Editing a nanobody against a VbhA domain protein

The target is an antitoxin VbhA domain-containing protein from Cyanobacteriota, or possibly one domain of it: MANEMSAAEQQELENLRQIVERAIADGVLTQAERDAIIAAMRADGKVTYEELALVRQLVSDKVATGELKAEG

The starting binder is a nanobody of 118 residues: EVKLVESGGGLVQPGGSLRLSCAASGFTSGISLIGWYRQTPGKQRDLVADIIELFGELYGDSVKGRFTISRDNTKNTVYLQMNSLKPEDTAVYYCAAYPAPSRSHTYWGQGTQVTVSS

In silico complex, binder last:
């Protein structure tokens, strides 16, 4: 099920993680930040499960704990 | 035991349509049916259609406007309506679900083959 990622793919995921973590750090996720995250996921013309799983992990966990809200 | 069962795949001509179904069972509570991914050999599973909290419905760029995800919460079933199919859509299509909370293991169906060829 899970496939092994190349070093380049791992670096792309780490770049995405940093973008998402920066966007959610203050507890508010703006529409501009959501758009930037979507653009980052789409940068190579496709979106992978691993990218979406990462975003879901970071965002949904914080929403569930009350640490993150959307603005916009 | 948790099961996801995909159906609806098959061989279709370019321009044709298929409707995929994914029925989930064995969840006691707190499941999140999320959507559909597809995979060709040697590649990662690519987004077809998904729903992420705070982000809404997301479609893969190559299927936007042609594919539509829908849900029947009364049956724990998610559907993918695929229109205007192209040879590039040939892949194994998988549905996915996460039990709540979101860090739980992803459950995948067995996959259903979609082949678009004249």
């Amino acid at each position: 099920m899970a496939n092994e990622m190349s070093a380049a793919e791992q670096q792309e995921l780490e770049n995405l993680r940093q973008i998402v973590e920066r966007a959610i750090a203050d507890g508010v996720l703006t529409q501009a930040e959501r758009d930037a995250i979507i653009a980052a996921m789409r940068a190579d013309g496709k979106v992978t499960y691993e990218e979406l799983a990462l975003v879901r992990q970071l965002v949904s966990d914080k929403v569930a704990t009350g640490e993150l809200k959307a603005e916009g | 035991e948790v099961k996801l069962v995909e159906s609806g795949g098959g061989l279709v001509q370019p321009g044709g349509s298929l409707r995929l179904s994914c029925a989930a069972s064995g969840f006691t509570s707190g499941i999140s049916l999320i959507g559909w991914y597809r995979q060709t050999p040697g590649k990662q599973r690519d987004l077809v259609a998904d729903i992420i909290e705070l982000f809404g419905e997301l479609y893969g760029d190559s299927v936007k406007g042609r594919f539509t995800i829908s849900r029947d919460n009364t049956k724990n079933t998610v559907y993918l309506q695929m229109n205007s199919l192209k040879p590039e859509d040939t892949a194994v299509y998988y549905c996915a679900a996460y039990p709540a909370p979101s860090r739980s293991h992803t459950y995948w169906g067995q996959g259903t083959q979609v082949t678009v060829s004249s």

The site is mostly helical. It offers hydrophobic side chains, including target Ile37, Ile38, Leu52, Val55 and Val59, along with aromatic Tyr49 and charged Arg56 and Asp61. Numbering runs sequentially along each chain, not by an antibody scheme. All structures and binding outcomes here are computed, not measured.

Each round edits the working design, the best binder so far, and is judged against it. Edits carry forward only where stated.

1. Binder Asp50 touches target Leu52 and forms a salt bridge with Arg56; binder Arg103 touches target Gln57 and pairs with Asp61. Do glutamate in place of Asp50 and aspartate in place of Arg103 give the target a stronger partner? Result: No, a predicted weaker one. No reliable pose emerges, so new contacts are unknown, but binder Asp103 may repel target Asp61.

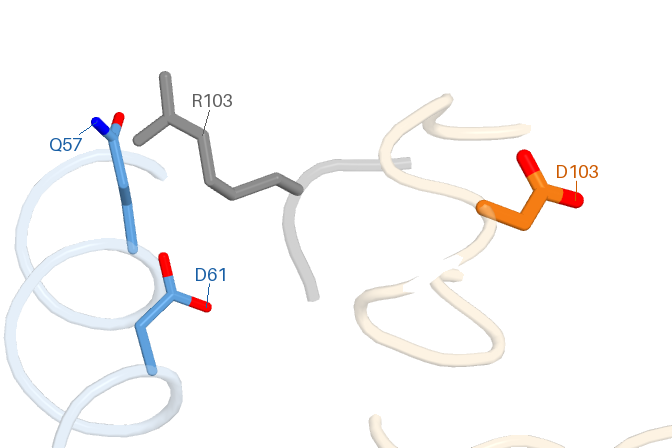
Aspartate in place of Arg103 near target Gln57 and Asp61, with the old side chain gray, the new orange and the target blue. These views use one predicted model apiece and draw its polar contacts as dashes; some don't hold up in repeat predictions, and the text doesn't count them.

2. Binder Phe55 nestles among target Leu29, Arg34, Ile37, Ile38, Val55 and Val59, and binder Leu58 meets target Ile38. With histidine in place of Phe55 and tyrosine in place of both Leu58 and the salt-bridging Asp50, how does the binder compare? Result: It is predicted to bind far worse. Its placement is uncertain; losing a charge pair and putting polar histidine among hydrophobic residues could both hurt.

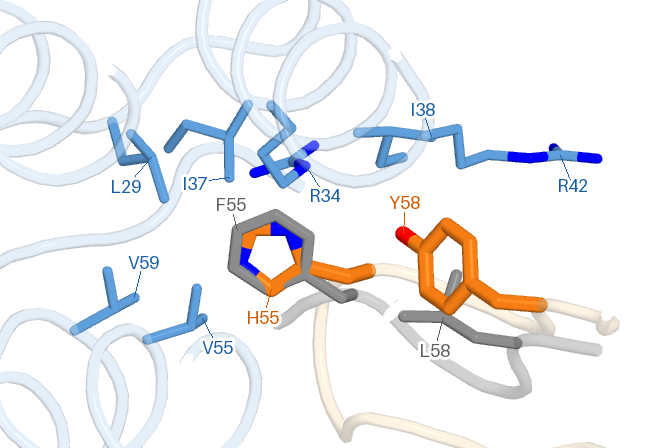
Histidine in place of Phe55 and tyrosine in place of Leu58, near target Ile37 and Ile38.

3. Binder Tyr59 (through its backbone), Tyr98 and Thr106 hydrogen-bond to target Arg42, Arg56 and Tyr49, respectively. Which way does affinity move with glutamate in place of both tyrosines and leucine in place of Thr106? Result: Downward, in the prediction. The pose is unresolved, though leucine cannot supply threonine's side-chain hydrogen bond, which may matter.

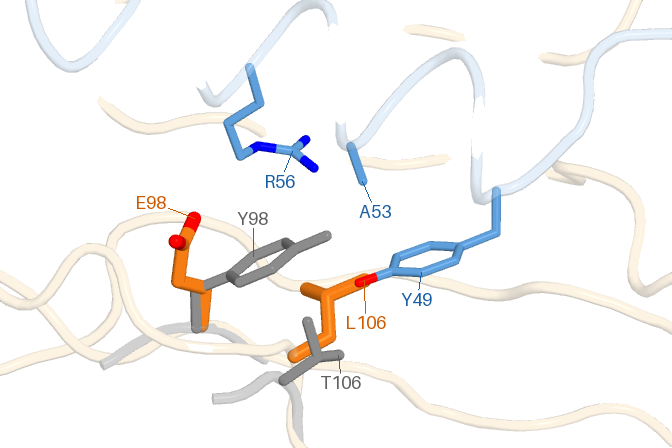
Glutamate in place of Tyr98 and leucine in place of Thr106, near target Tyr49 and Arg56.

4. Binder Ile51 bonds through its backbone to target Arg56, Leu58 touches target Ile38, and Ser102 has no steady partner. What happens with aspartate in place of Ile51, tryptophan in place of Leu58 and threonine in place of Ser102? Result: Predicted binding falls sharply. Without a dependable pose, crowding by tryptophan is only a guess.

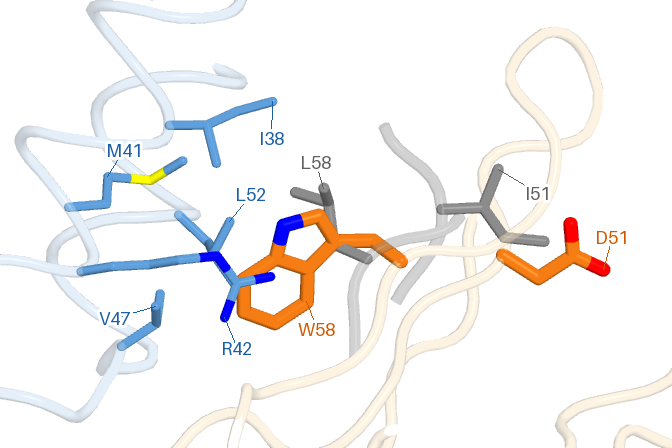
Tryptophan in place of Leu58 and aspartate in place of Ile51, with target Ile38 and Met41.

5. Binder Ile34 rests on target Arg56, Phe55 on the hydrophobic patch, and Arg103 pairs with target Asp61. Good or bad for binding: tyrosine in place of both Ile34 and Phe55, with lysine in place of Arg103? Result: Bad, as modelled. No clear pose forms; the patch may not accommodate an added hydroxyl.

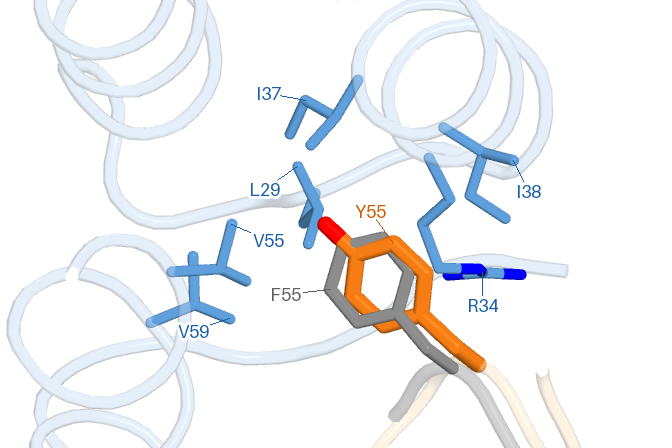
Tyrosine in place of Phe55, near target Ile37, Ile38 and Val55.

6. Binder Ile52 touches target Leu52, while binder Leu54 reaches target Leu29, Val59, Val63, Leu68 and Ala70. Do glycine in place of Ile52, valine in place of Leu54 and tyrosine in place of the salt-bridging Arg103 make a stronger partner? Result: No, a roughly equivalent one by prediction. Gly52 loses contact and Val54 reaches less, while Tyr103 lies against target Asp61 and Ala64. Gains and losses may cancel.

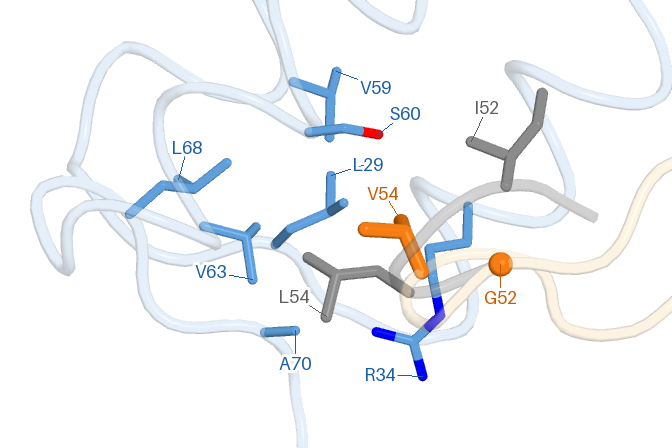
Valine in place of Leu54 and glycine in place of Ile52, with target Arg34 and Val59.

7. Binder Ile52, Phe55 and Arg103 still meet target Leu52, the hydrophobic patch and Asp61, respectively. How does the binder compare with valine in place of Ile52, glutamine in place of Phe55 and histidine in place of Arg103? Result: It is expected to bind worse. Its contacts are uncertain, but polar glutamine probably suits the patch poorly.

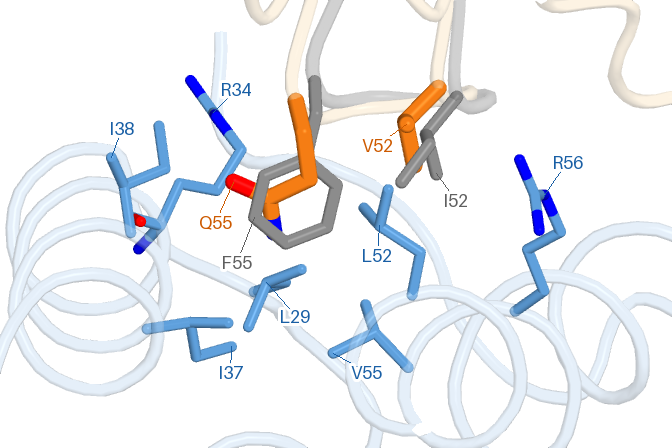
Glutamine in place of Phe55 and valine in place of Ile52, near target Ile37 and Leu52.

8. Binder Asp50, Leu58 and Tyr59 engage target Arg56, Ile38 and Arg42, respectively. Where does affinity move with isoleucine in place of Asp50, glutamine in place of Leu58 and glutamate in place of Tyr59? Result: Downward, as computed. No pose is trustworthy; removing the charge that pairs with target Arg56 is one plausible cause.

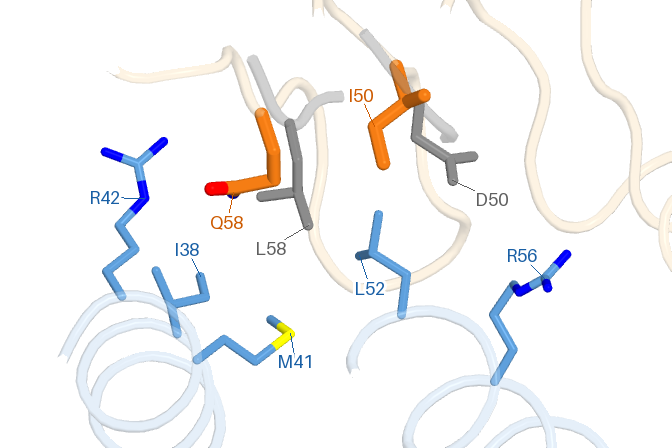
Glutamine in place of Leu58 and isoleucine in place of Asp50, near target Ile38 and Arg56.

9. Binder Leu58 touches target Ile38, and binder Tyr98 leans on and hydrogen-bonds to target Arg56. What happens with arginine in place of Leu58 and phenylalanine in place of Tyr98? Result: Modelled binding drops steeply. The arrangement is unclear, but target Arg42 may repel the new arginine, and phenylalanine lacks tyrosine's hydroxyl.

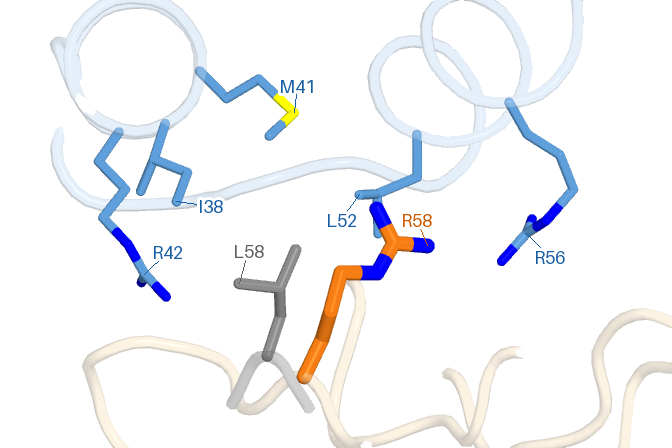
Arginine in place of Leu58, near target Ile38, Met41 and Arg42.

10. Binder Leu54 and Phe55 cover hydrophobic surface, while Tyr98 holds target Arg56. Good or bad: aspartate in place of Leu54, tryptophan in place of Phe55 and proline in place of Tyr98? Result: Very bad for predicted binding. With no settled pose, a buried charge, an oversized ring and a distorted loop all remain possible causes.

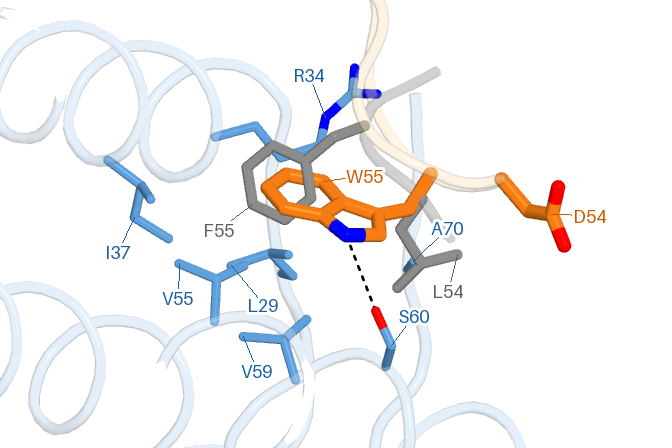
Tryptophan in place of Phe55 and aspartate in place of Leu54, near target Leu29 and Val59.

11. Binder Leu33 and Ala100 lack steady contacts, and Ile52 touches target Leu52. Do aspartate in place of Leu33, leucine in place of Ile52 and proline in place of Ala100 make a stronger partner? Result: Yes, a predicted stronger one, and all three carry forward. Asp33 forms a salt bridge with target Arg56, the new leucine only grazes the target, and Pro100 makes no steady contact. Binder Tyr98 gains a hydrogen bond to target Asp61. The added charge pair plausibly helps, though it is not tested alone.

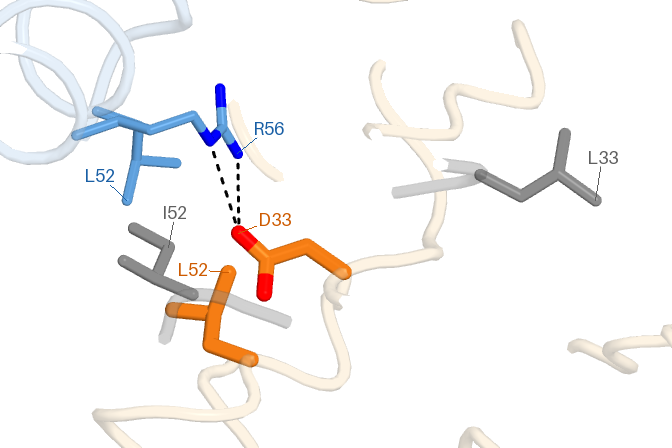
Leucine in place of Ile52 and aspartate in place of Leu33, near target Leu52 and Arg56.

12. Binder Glu53 has no steady partner, and Leu54 now touches target Arg34, Ser60 and Val63. With leucine in place of Glu53 and valine in place of Leu54, how does the binder compare? Result: It is predicted to bind worse. Leu53 stays free, while Val54 keeps those partners and adds target Val59, so the contacts do not explain the loss.

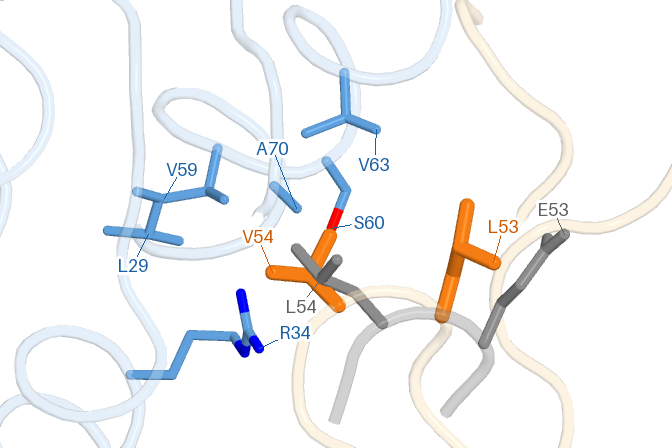
Valine in place of Leu54 and leucine in place of Glu53, with target Arg34 and Val63.

13. Binder Asp33 pairs with target Arg56, and Leu54 sits against target Ser60 and Val63. Which way does affinity move with asparagine in place of Asp33 and tryptophan in place of Leu54? Result: Downward, as modelled. Trp54 reaches target Leu29, Leu68, Lys69 and Ala70, but Asn33 merely brushes target Arg56. The lost salt bridge may outweigh the wider packing.

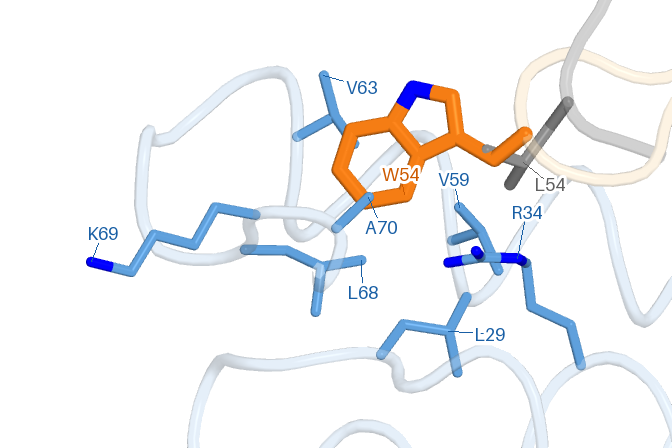
Tryptophan in place of Leu54, near target Leu29, Val63 and Leu68.

14. Binder Tyr59 bonds to target Arg42, Tyr98 touches target Arg56 and Asp61, and Ser102 is free. What happens with alanine in place of Tyr59, tryptophan in place of Tyr98 and asparagine in place of Ser102? Result: Predicted binding stays about level. Ala59 keeps the backbone hydrogen bond, Trp98 still covers target Arg56, and Asn102 stays free, so the contacts that matter probably survive.

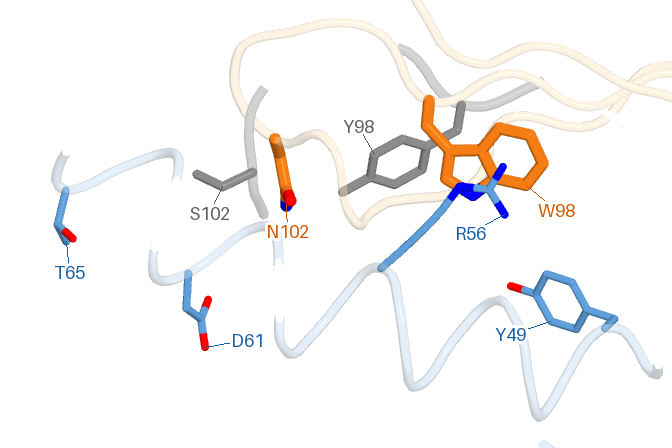
Tryptophan in place of Tyr98 and asparagine in place of Ser102, with target Arg56 and Asp61.

15. Binder Asp33 pairs with target Arg56, while Leu58 skims the surface around target Ile38 and Arg103 grazes target Asp61. Good or bad: tyrosine in place of both Asp33 and Leu58, with glycine in place of Arg103? Result: Very bad, by prediction. No reliable pose appears; the lost charge and extra bulk at binder position 58 are plausible causes.

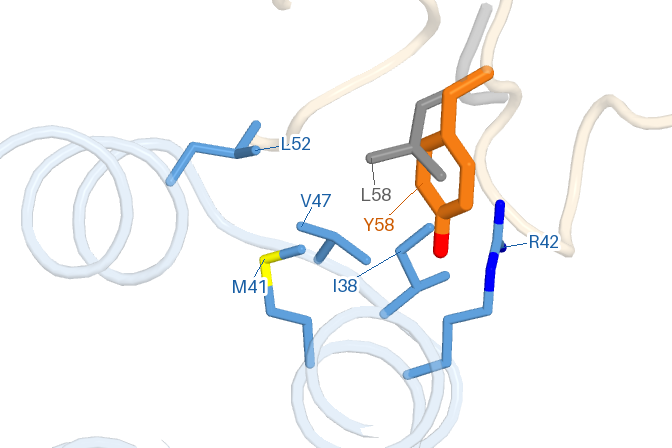
Tyrosine in place of Leu58, near target Ile38, Met41 and Arg42.

16. Binder Gly30 has no steady contact, and Arg103 hardly reaches target Asp61. Do serine in place of Gly30 and tyrosine in place of Arg103 make a stronger partner? Result: Yes, as computed, and both join the working design. Ser30 stays free, while Tyr103 spreads over target Arg56, Ser60, Asp61 and Ala64, with a backbone hydrogen bond to that aspartate. The ring's broad packing probably helps, as it may in round 6, though serine could contribute.

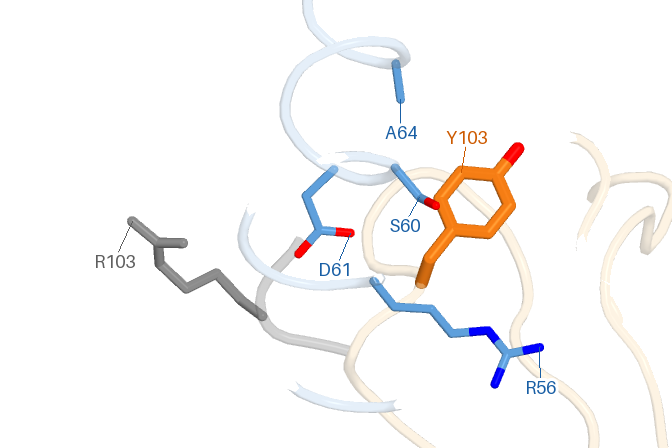
Tyrosine in place of Arg103, near target Arg56, Ser60, Asp61 and Ala64.

17. Binder Ile31 lacks a steady partner; Leu54 touches target Ser60 and Val63 and bonds through its backbone to target Arg34. Where does affinity move with glycine in place of Ile31 and tyrosine in place of Leu54? Result: Upward, in the prediction, and both edits are kept. Tyr54 retains those contacts and adds target Ala70. Its longer reach may help, while Gly31, without steady contacts, could alter the loop's shape.

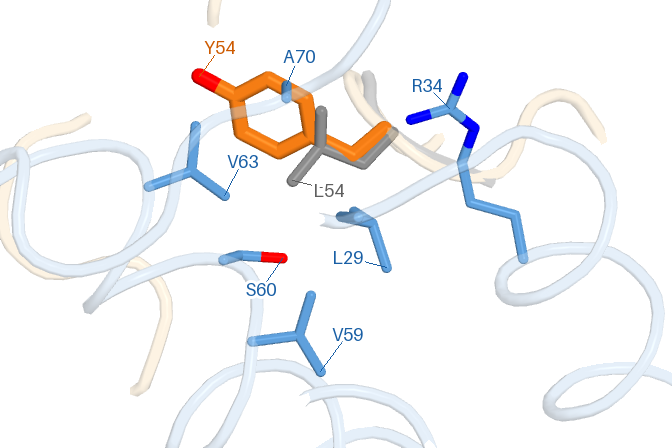
Tyrosine in place of Leu54, near target Ser60, Val63 and Ala70.

18. Binder Tyr98 rests on target Arg56; Pro101 grazes target Asp61 and Ala64, and Ser102 brushes that aspartate. What happens with asparagine in place of Tyr98, valine in place of Pro101 and lysine in place of Ser102? Result: Predicted binding falls greatly. Asn98 hydrogen-bonds to target Arg56, but binder Leu52 and Tyr103 leave that arginine, and Val101 and Lys102 hold nothing. Losing the ring and the proline may loosen this loop, CDR3.

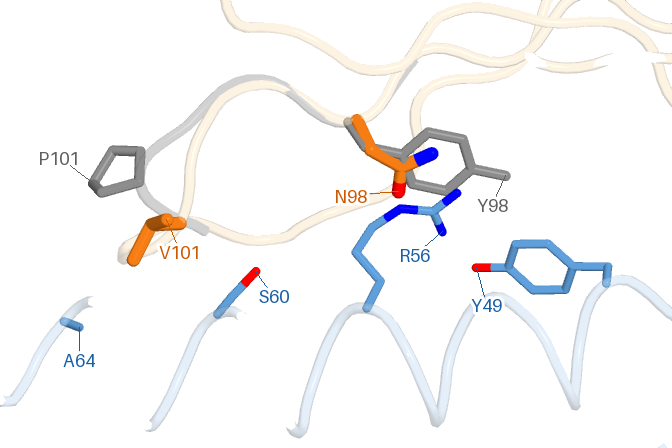
Asparagine in place of Tyr98 and valine in place of Pro101, with target Arg56 and Ala64.

19. Binder Tyr54 covers target Ser60, Val63 and Ala70, while Pro101 makes only light contact. With leucine in place of Tyr54 and glycine in place of Pro101, how does the binder compare? Result: It is modelled to bind far worse. Leu54 misses target Ala70, and binder Leu52 and Tyr103 again leave target Arg56. Shorter reach and a floppier CDR3 may both contribute.

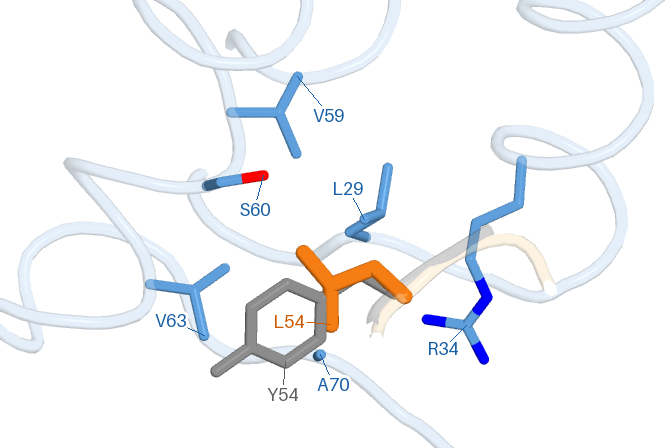
Leucine in place of Tyr54, near target Ser60, Val63 and Ala70.

The best design comes from round 17 and combines the edits of rounds 11, 16 and 17. It is predicted to bind far better than the start, with a confidently modelled interface.

Its sequence is: EVKLVESGGGLVQPGGSLRLSCAASGFTSSGSDIGWYRQTPGKQRDLVADILEYFGELYGDSVKGRFTISRDNTKNTVYLQMNSLKPEDTAVYYCAAYPPPSYSHTYWGQGTQVTVSS

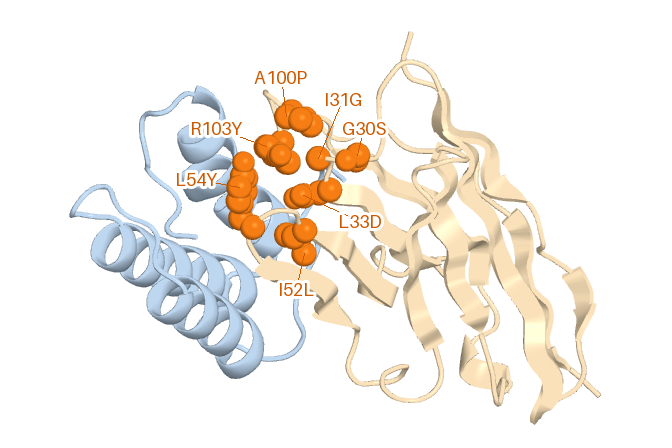
The final complex, with the target pale blue, the binder pale orange and side chains that differ from the start as orange spheres.

What does this target want? Edits always come in groups here, so preferences at single positions are inferences. The predictions favor surrounding target Arg56 with negative charge from binder Asp33 and Asp50 and with packing from binder Leu52, Tyr98 and Tyr103; tryptophan appears tolerable at 98. They favor nonpolar binder Phe55 on the hydrophobic patch, modestly sized Leu58 beside target Ile38, and Tyr54 reaching toward target Ala70. Binder Tyr37, Thr106 and Trp108 complete the interface around target Tyr49.

The predictions argue against altering either aspartate, putting polar or larger side chains at binder positions 55 and 58, or replacing binder Pro101, which scarcely meets the target yet may hold its loop in shape.